# Reshaping a nanobody against a Chloroflexota glycosyltransferase

The target is a putative glycosyltransferase from Chloroflexota, possibly just one domain of it.

Target sequence: MKLFKGKLALQQRVLPSYRVPFFDLLASHCENGMTLFAGQARSEEMIVSGSTQLAEHVEARNIHLLNGKFYLCYQTGFINWLEKSNPDALIVEANPRYLSTPFAAKWMHKRAKKVIGWGLGIPFSLKGRGVKGEGQKKFR

The binder is a 113-residue nanobody, numbered sequentially rather than by an antibody scheme.

Starting sequence: EVQLVESGGGVVQPGGSLRLSCVASRITVSDYSMAWYRQTPGNQRDWLATINSKGTLIYADSVKGRFTVSRDNAKNTVYLQMNSLRPEDTALYYCRDLFFGYWGQGTLVTVSS

Backbone model:
Amino acid sequence: MKLFKGKLALQQRVLPSYRVPFFDLLASHCENGMTLFAGQARSEEMIVSGSTQLAEHVEARNIHLLNGKFYLCYQTGFINWLEKSNPDALIVEANPRYLSTPFAAKWMHKRAKKVIGWGLGIPFSLKGRGVKGEGQKKFR
Amino acid sequence: EVQLVESGGGVVQPGGSLRLSCVASRITVSDYSMAWYRQTPGNQRDWLATINSKGTLIYADSVKGRFTVSRDNAKNTVYLQMNSLRPEDTALYYCRDLFFGYWGQGTLVTVSS
Repeated sequence: MKLFKGKLALQQRVLPSYRVPFFDLLASHCENGMTLFAGQARSEEMIVSGSTQLAEHVEARNIHLLNGKFYLCYQTGFINWLEKSNPDALIVEANPRYLSTPFAAKWMHKRAKKVIGWGLGIPFSLKGRGVKGEGQKKFR
Repeated sequence: EVQLVESGGGVVQPGGSLRLSCVASRITVSDYSMAWYRQTPGNQRDWLATINSKGTLIYADSVKGRFTVSRDNAKNTVYLQMNSLRPEDTALYYCRDLFFGYWGQGTLVTVSS
């Protein structure tokens, strides 16, 4: 991965411990640092939260709405985080259930800054092949 | 602009101890993660330890049990206590804020008899 010469910001709904090595690897290639915006899962999701070594984790306040197929999430503090960190690029979790993300993308675009959506990159589409449990069914 | 100033480096014999300080200005050390790195000539900077804004301490395996990171919020200062020093700990030591990505100028530690 080439050295990124600006400040990178990355948003996720939550910060599961298994993704921490990837975020720290990404942060190690950001010359002006990397900040990560993520909040807490619902208790029934059984997600073990992690702590980053190199990426600066800023705690989002997650507002969880509804359940199952109708689940939605709004993250408060998103715009304040962008104003304070003033990043050169923003990577967002591209999930239409996240109601706050379009406002952050608009904030960046108004400033002619890049927004990169990554697919969930989440193996949940591997249901029936990966780790299966009653807890994974709750995320749907 | 954020400034970080390291101090406390010097020459010490193997088995000795040093405490490094990183005094910050225009940033509050308790609000952000602060990290220590070191660098030998011709090599990349190696991460050693992080104290995050929640106070969680995280160490590289190479220094666990010998190095301790801490902070004094009243002095806006981060410390690296280095014990049981070895010749391979000889390096230029840097502190870094992880939110804005600023580096200090470094302080030299030499471990030799």

The site on the target includes a loop running from S51 to A55, the strand from E56 to E59, a loop from C30 to G33, strand residues K7 and T35, and helix residues W81, K84 and S85.

All structures and binding effects here are computed, not measured. Each mutant is compared with the template, meaning the best design so far.

## 1. Positions 53 and 99

With S to W at position 53 and F to Y at position 99, is binding tightened or loosened?

Greatly loosened, the prediction says, and no reliable pose emerges. The binder's S53, in CDR2, only grazes target E56, while F99, in CDR3, nestles among target T35, E56, V58, W81, K84 and S85. Either the added bulk or the new hydroxyl could be responsible.

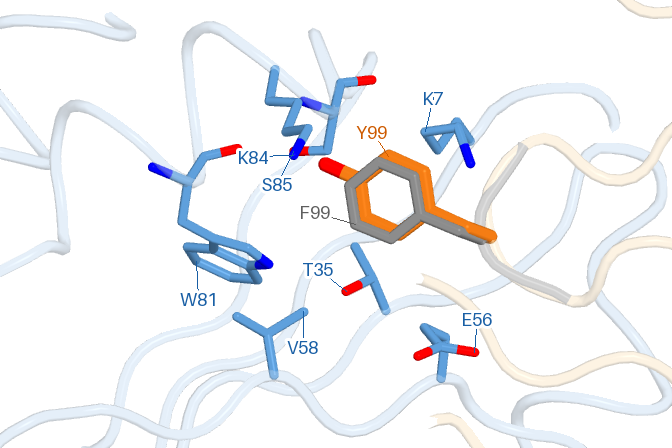
F to Y at 99, overlaid on the template's pose near target T35, V58 and W81, with the old side chain gray, the new orange and target residues blue. Here and below, any dashes link polar atoms that lie close in one sampled model; the discussion ignores those that don't recur across predictions.

## 2. Positions 50 and 99

Do T to G at position 50 and F to L at position 99 reduce affinity?

Yes, predicted affinity falls sharply, and the mutant cannot be placed with confidence. Glycine removes the CDR2 hydroxyl that hydrogen-bonds to the backbone of target Q53, and leucine removes the aromatic ring at 99. The two losses cannot be separated.

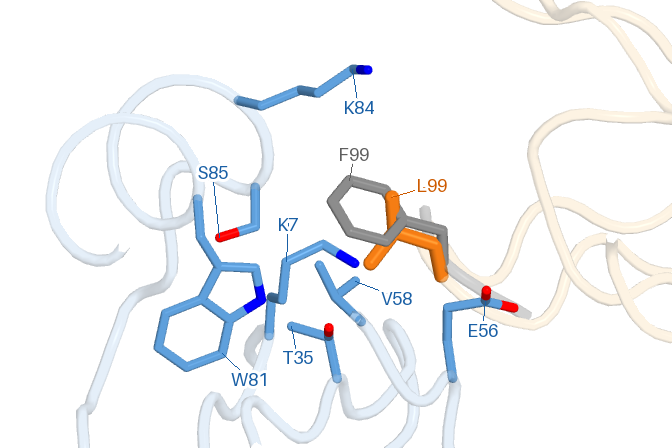
F to L at 99, overlaid on the template's pose near target T35, V58 and W81.

## 3. Positions 32 and 33

Is binding worse or better with Y to H at position 32 and S to Y at position 33?

Better, as modelled, and this mutant becomes the template. In CDR1, H32 trades tyrosine's hydrogen bond to target K84 for bonding and packing with target E56. Y33 loses serine's side-chain bond to E56 but keeps the backbone one, lies against target A55, E56 and H57, and bonds to the H57 backbone.

Elsewhere, binder F99 gains a backbone bond to E56, and binder K54 loses its salt bridge to target E59. Broader coverage of the strand probably outweighs that loss, though neither replacement can be credited alone.

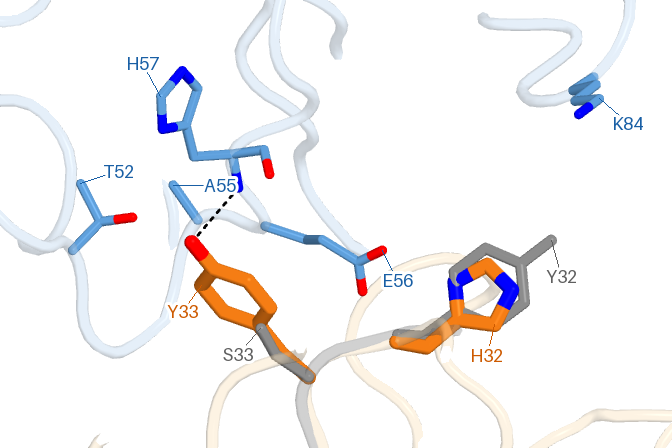
Y to H at 32 and S to Y at 33, with target A55, E56, H57 and K84.

## 4. Position 58

If you tried I to F at position 58, what outcome would you anticipate?

A large predicted improvement, which is carried forward. In CDR2, isoleucine rests only on target Q53, whereas phenylalanine also reaches S51 and T52. A broad, flat ring seems well suited to lying along this loop, polar though its residues are.

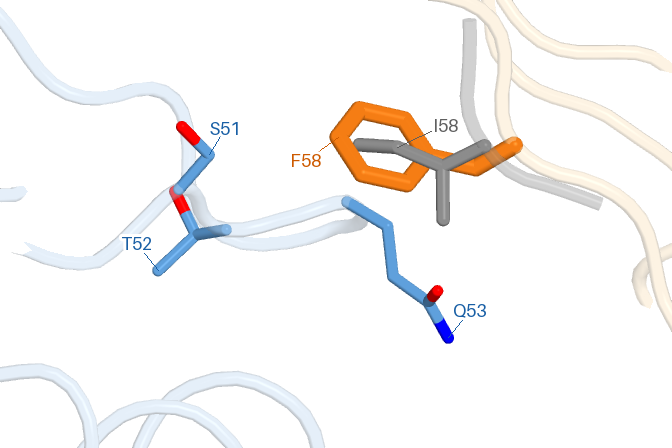
I to F at 58, with target S51, T52 and Q53.

## 5. Position 58

With F to T at position 58, is binding tightened or loosened?

Loosened, going by the prediction, so F58 stays. The short threonine touches only target Q53, giving up S51 and T52. Its hydroxyl finds no hydrogen bond to compensate.

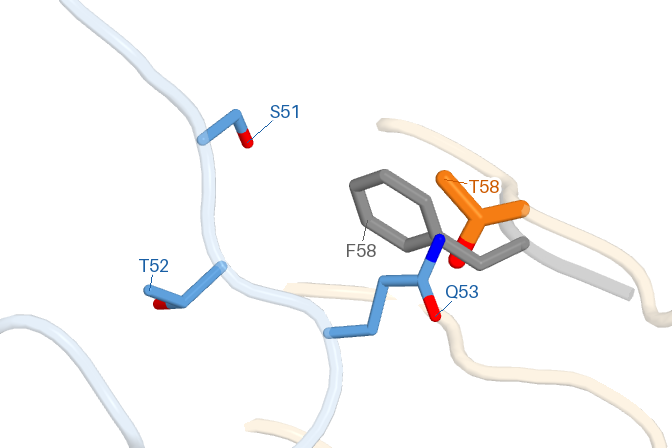
F to T at 58, with target S51, T52 and Q53.

## 6. Position 96

Does R to Y at position 96 reduce affinity?

Yes, steeply in the calculation, which finds no dependable pose. The template's R96, in CDR3, hydrogen-bonds to the backbone of target C30 and E31. Arginine offers several donors on a flexible arm, which a rigid tyrosine probably cannot imitate.

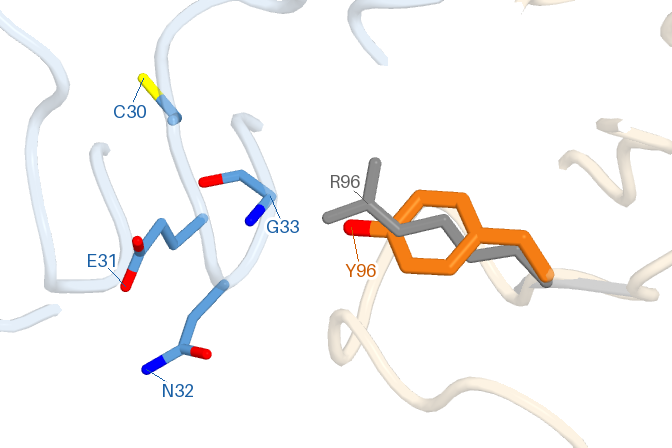
R to Y at 96, overlaid on the template's pose near target C30 to G33.

## 7. Positions 33 and 58

Is binding worse or better with Y to R at position 33 and F to Q at position 58?

Much worse, as predicted, with no trustworthy pose. Flexible polar chains replace both the ring against target A55 to H57 and the ring against target S51 to Q53. Lost packing at either place could explain it.

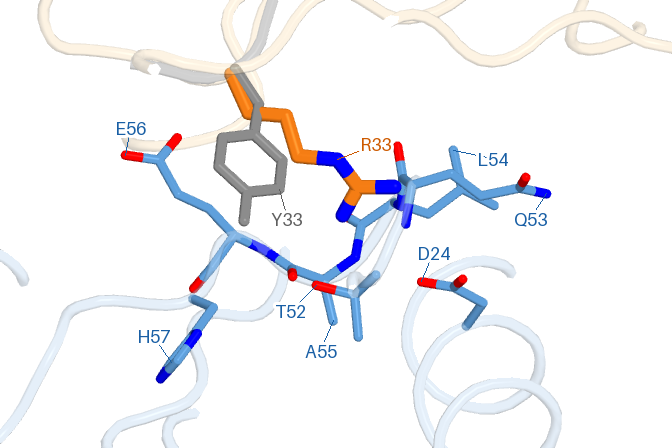
Y to R at 33, overlaid on the template's pose near target A55, E56 and H57.

## 8. Positions 58 and 101

What would you anticipate from F to N at position 58 and G to S at position 101?

A large decline in computed binding. Binder N58 retains only target Q53. In CDR3, where glycine hardly met the target, S101 packs against target N32 and bonds to its backbone.

Binder Y33 and N52 gain bonds to target T52 and S51, respectively, but the binder's H32, Y33 and R96 each lose a contact. The new hydrogen bonds apparently do not repay those losses and the missing ring.

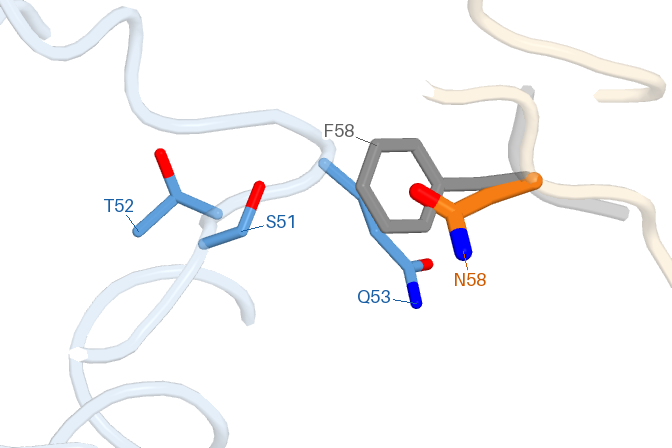
F to N at 58, with target S51, T52 and Q53.

## 9. Position 99

With F to H at position 99, is binding tightened or loosened?

Loosened, the model suggests. Histidine keeps the backbone bond to target K7 and bonds to E56, but stops packing against T35, V58 and K84. Binder H32 also loses its hold on E56. The smaller, more polar ring seems to underfill this pocket.

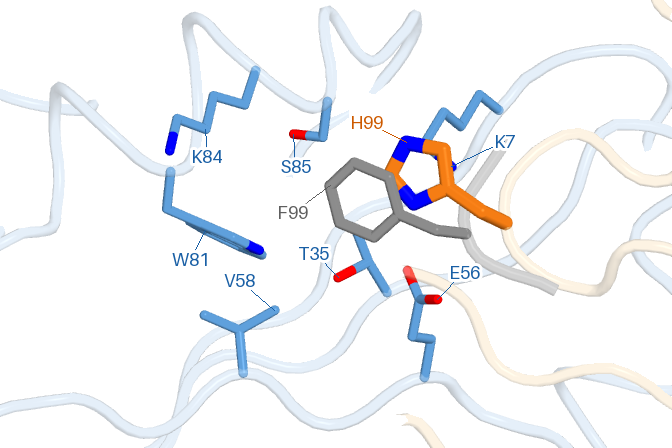
F to H at 99, with target T35, E56, V58 and K84.

## 10. Position 50

Does T to I at position 50 reduce affinity?

Yes, a large drop is predicted, and the pose becomes uncertain. Threonine both touches target Q53 and bonds to its backbone. Isoleucine is similarly branched but larger and lacks the hydroxyl, so a lost bond, crowding or both may be the cause.

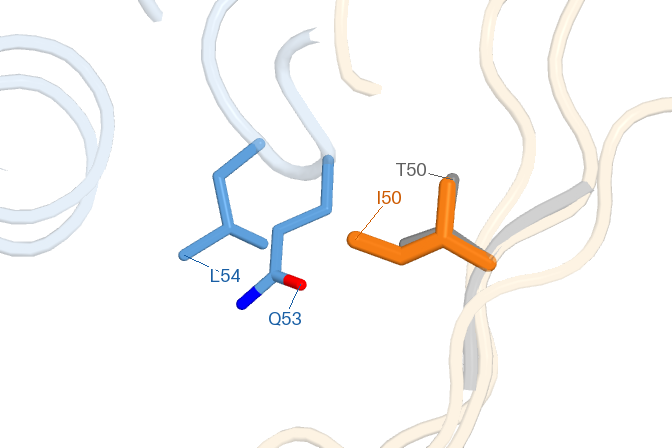
T to I at 50, overlaid on the template's pose near target Q53 and L54.

## 11. Position 98

Is binding worse or better with L to P at position 98?

Far worse in the prediction, without a credible pose. L98, in CDR3, makes a hydrophobic contact with target L54. Proline has less reach and constrains the backbone, which may also displace the binder's neighbouring F99.

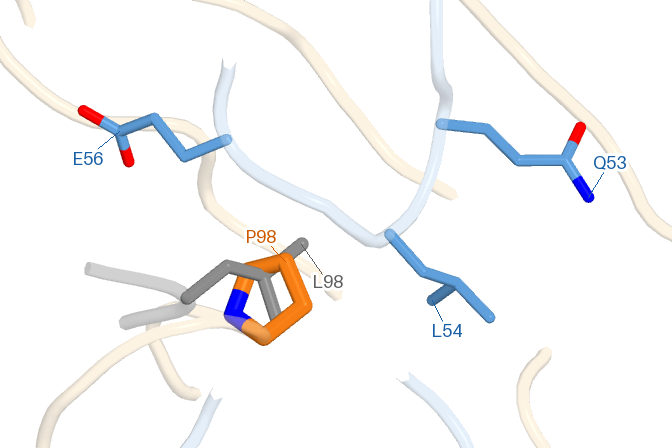
L to P at 98, overlaid on the template's pose near target Q53, L54 and E56.

## 12. Position 99

If you tried F to W at position 99, what would you expect?

An improvement in modelled binding, making this the new template. Tryptophan preserves the packing against target T35, E56, V58, K84 and S85 and extends it to K7. Its backbone still bonds to K7, though no longer to E56. The larger ring probably fills the pocket more completely.

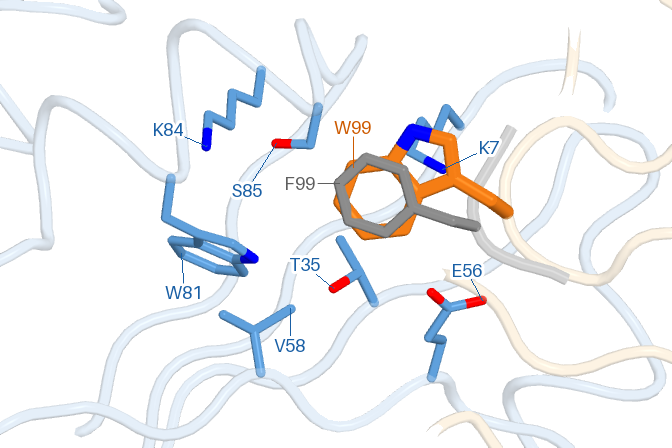
F to W at 99, with target K7, T35, V58 and K84.

## 13. Position 98

With L to Y at position 98, is binding tightened or loosened?

Considerably loosened, by the computed result. Tyrosine still meets target L54, and binder Y33 gains contacts with target T52 and Q53, while W99 stops packing against target K7. The bulkier residue may shift the fit, but these contacts do not explain so large a decline.

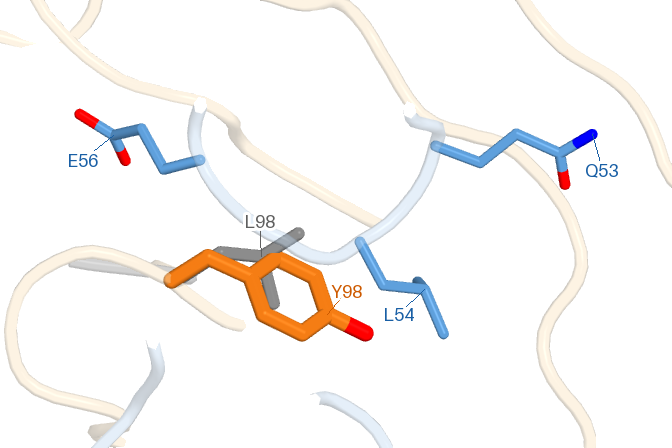
L to Y at 98, with target Q53, L54 and E56.

## 14. Positions 31 and 99

Do D to K at position 31 and W to Q at position 99 reduce affinity?

Yes, predicted affinity is much lower. Position 31, in CDR1, only brushes target E56 with either charge. Q99 keeps the backbone bond to target K7 but packs against E56 alone, and binder H32 loses its packing there. The emptied pocket is the likelier cause, although the pairing leaves that unproven.

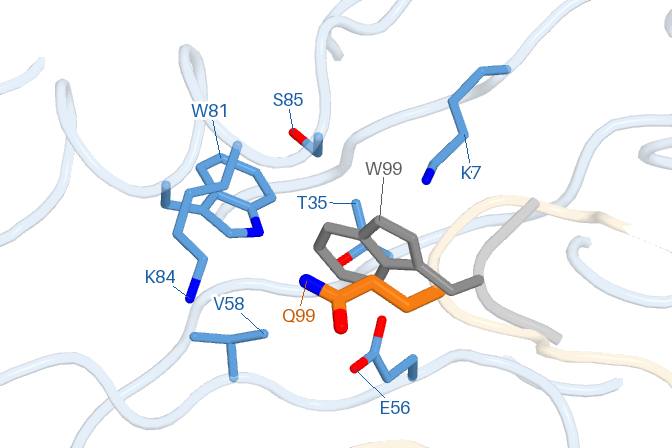
W to Q at 99, with target K7, T35, E56 and V58.

## 15. Position 96

Is binding worse or better with R to I at position 96?

Much worse, the calculation indicates, and no convincing pose is found. Isoleucine's side chain cannot hydrogen-bond to the backbone of target C30 and E31. As with tyrosine, the loss of arginine's long, charged donor is the probable reason.

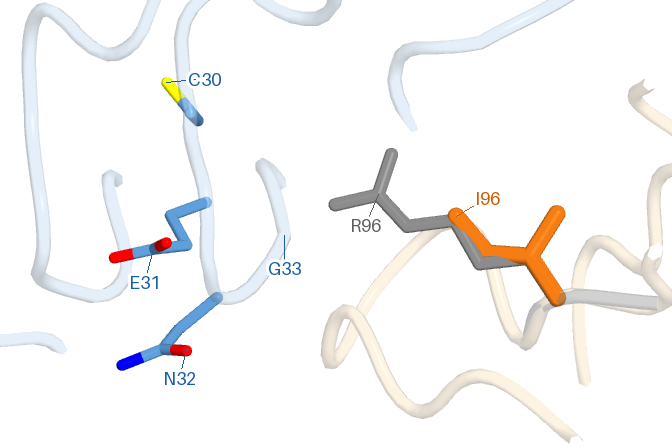
R to I at 96, overlaid on the template's pose near target C30 to G33.

## 16. Position 33

What outcome would you anticipate from Y to R at position 33 alone?

A steep predicted decline, with no reliable placement. This replacement is therefore damaging even with binder F58 intact. Despite the negative charge of nearby target E56, arginine apparently cannot stand in for tyrosine's fit along A55 to H57.

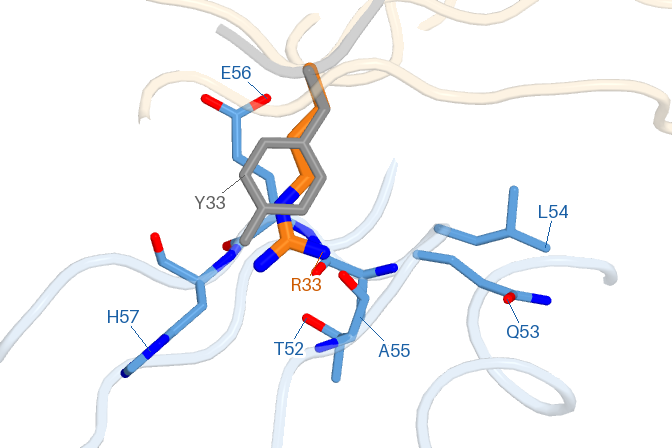
Y to R at 33, overlaid on the template's pose near target T52 to H57.

## 17. Positions 33 and 99

With Y to N at position 33 and W to L at position 99, is binding tightened or loosened?

Strongly loosened in the model, leaving the pose in doubt. The template's rings at these positions flank target E56, and both give way to smaller side chains. Lost packing is plausible, but its share at each position is unknown.

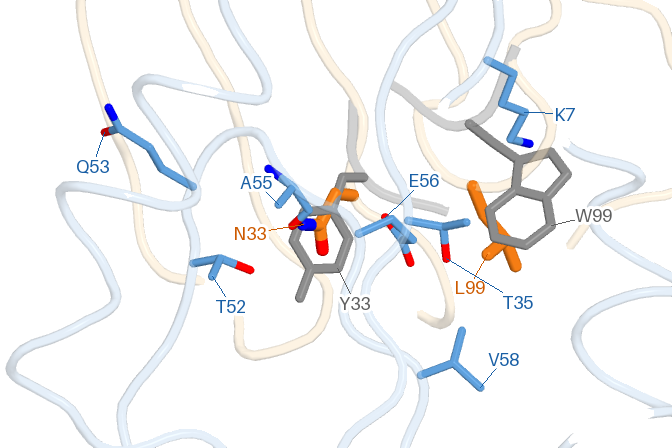
Y to N at 33 and W to L at 99, with target K7, T35, A55, E56 and V58.

## 18. Positions 58 and 98

Do F to R at position 58 and L to I at position 98 reduce affinity?

Yes, by a wide predicted margin, and no firm pose results. Arginine replaces the ring resting on target S51 and Q53, while isoleucine changes the branching beside target L54. Both positions have proved sensitive, so either could be responsible.

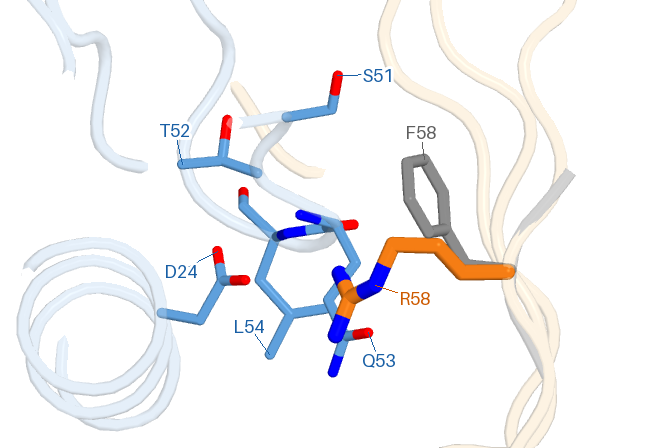
F to R at 58, overlaid on the template's pose near target S51 to L54.

## The resulting design

The best design is mutant 12, carrying H32, Y33, F58 and W99. It is predicted to bind far better than the starting nanobody, with a confidently modelled interface.

Final sequence: EVQLVESGGGVVQPGGSLRLSCVASRITVSDHYMAWYRQTPGNQRDWLATINSKGTLFYADSVKGRFTVSRDNAKNTVYLQMNSLRPEDTALYYCRDLWFGYWGQGTLVTVSS

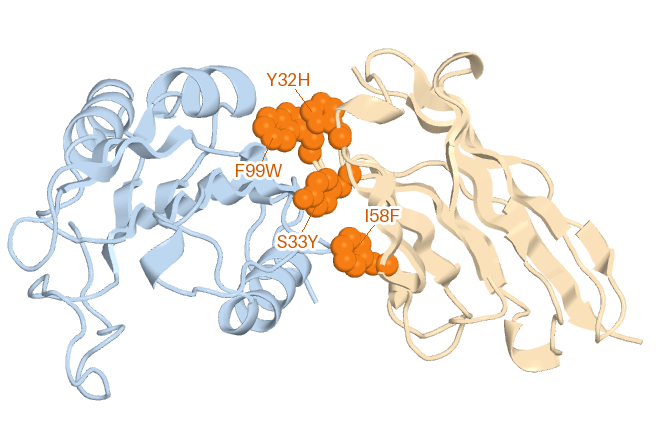
The whole final complex, with the target pale blue, the binder pale orange and side chains that differ from the start as orange spheres.

## What this target wants

The predictions favor aromatic rings at three binder positions: tryptophan at 99 in the pocket around target K7, T35, V58 and K84, phenylalanine at 58 along the S51 to Q53 loop, and tyrosine at 33 against A55 to H57. Y33 is favored in company with H32, which bonds to target E56.

They also favor keeping binder T50 and R96 as hydrogen-bond partners for the target's backbone, and L98 against target L54, where the untested framework residue W47 also rests.

The predictions argue against smaller polar residues at 58 or 99, arginine at 33, isoleucine at 50, tyrosine or isoleucine at 96, and proline or tyrosine at 98. In these models, extra hydrogen bonds do not make up for a lost ring.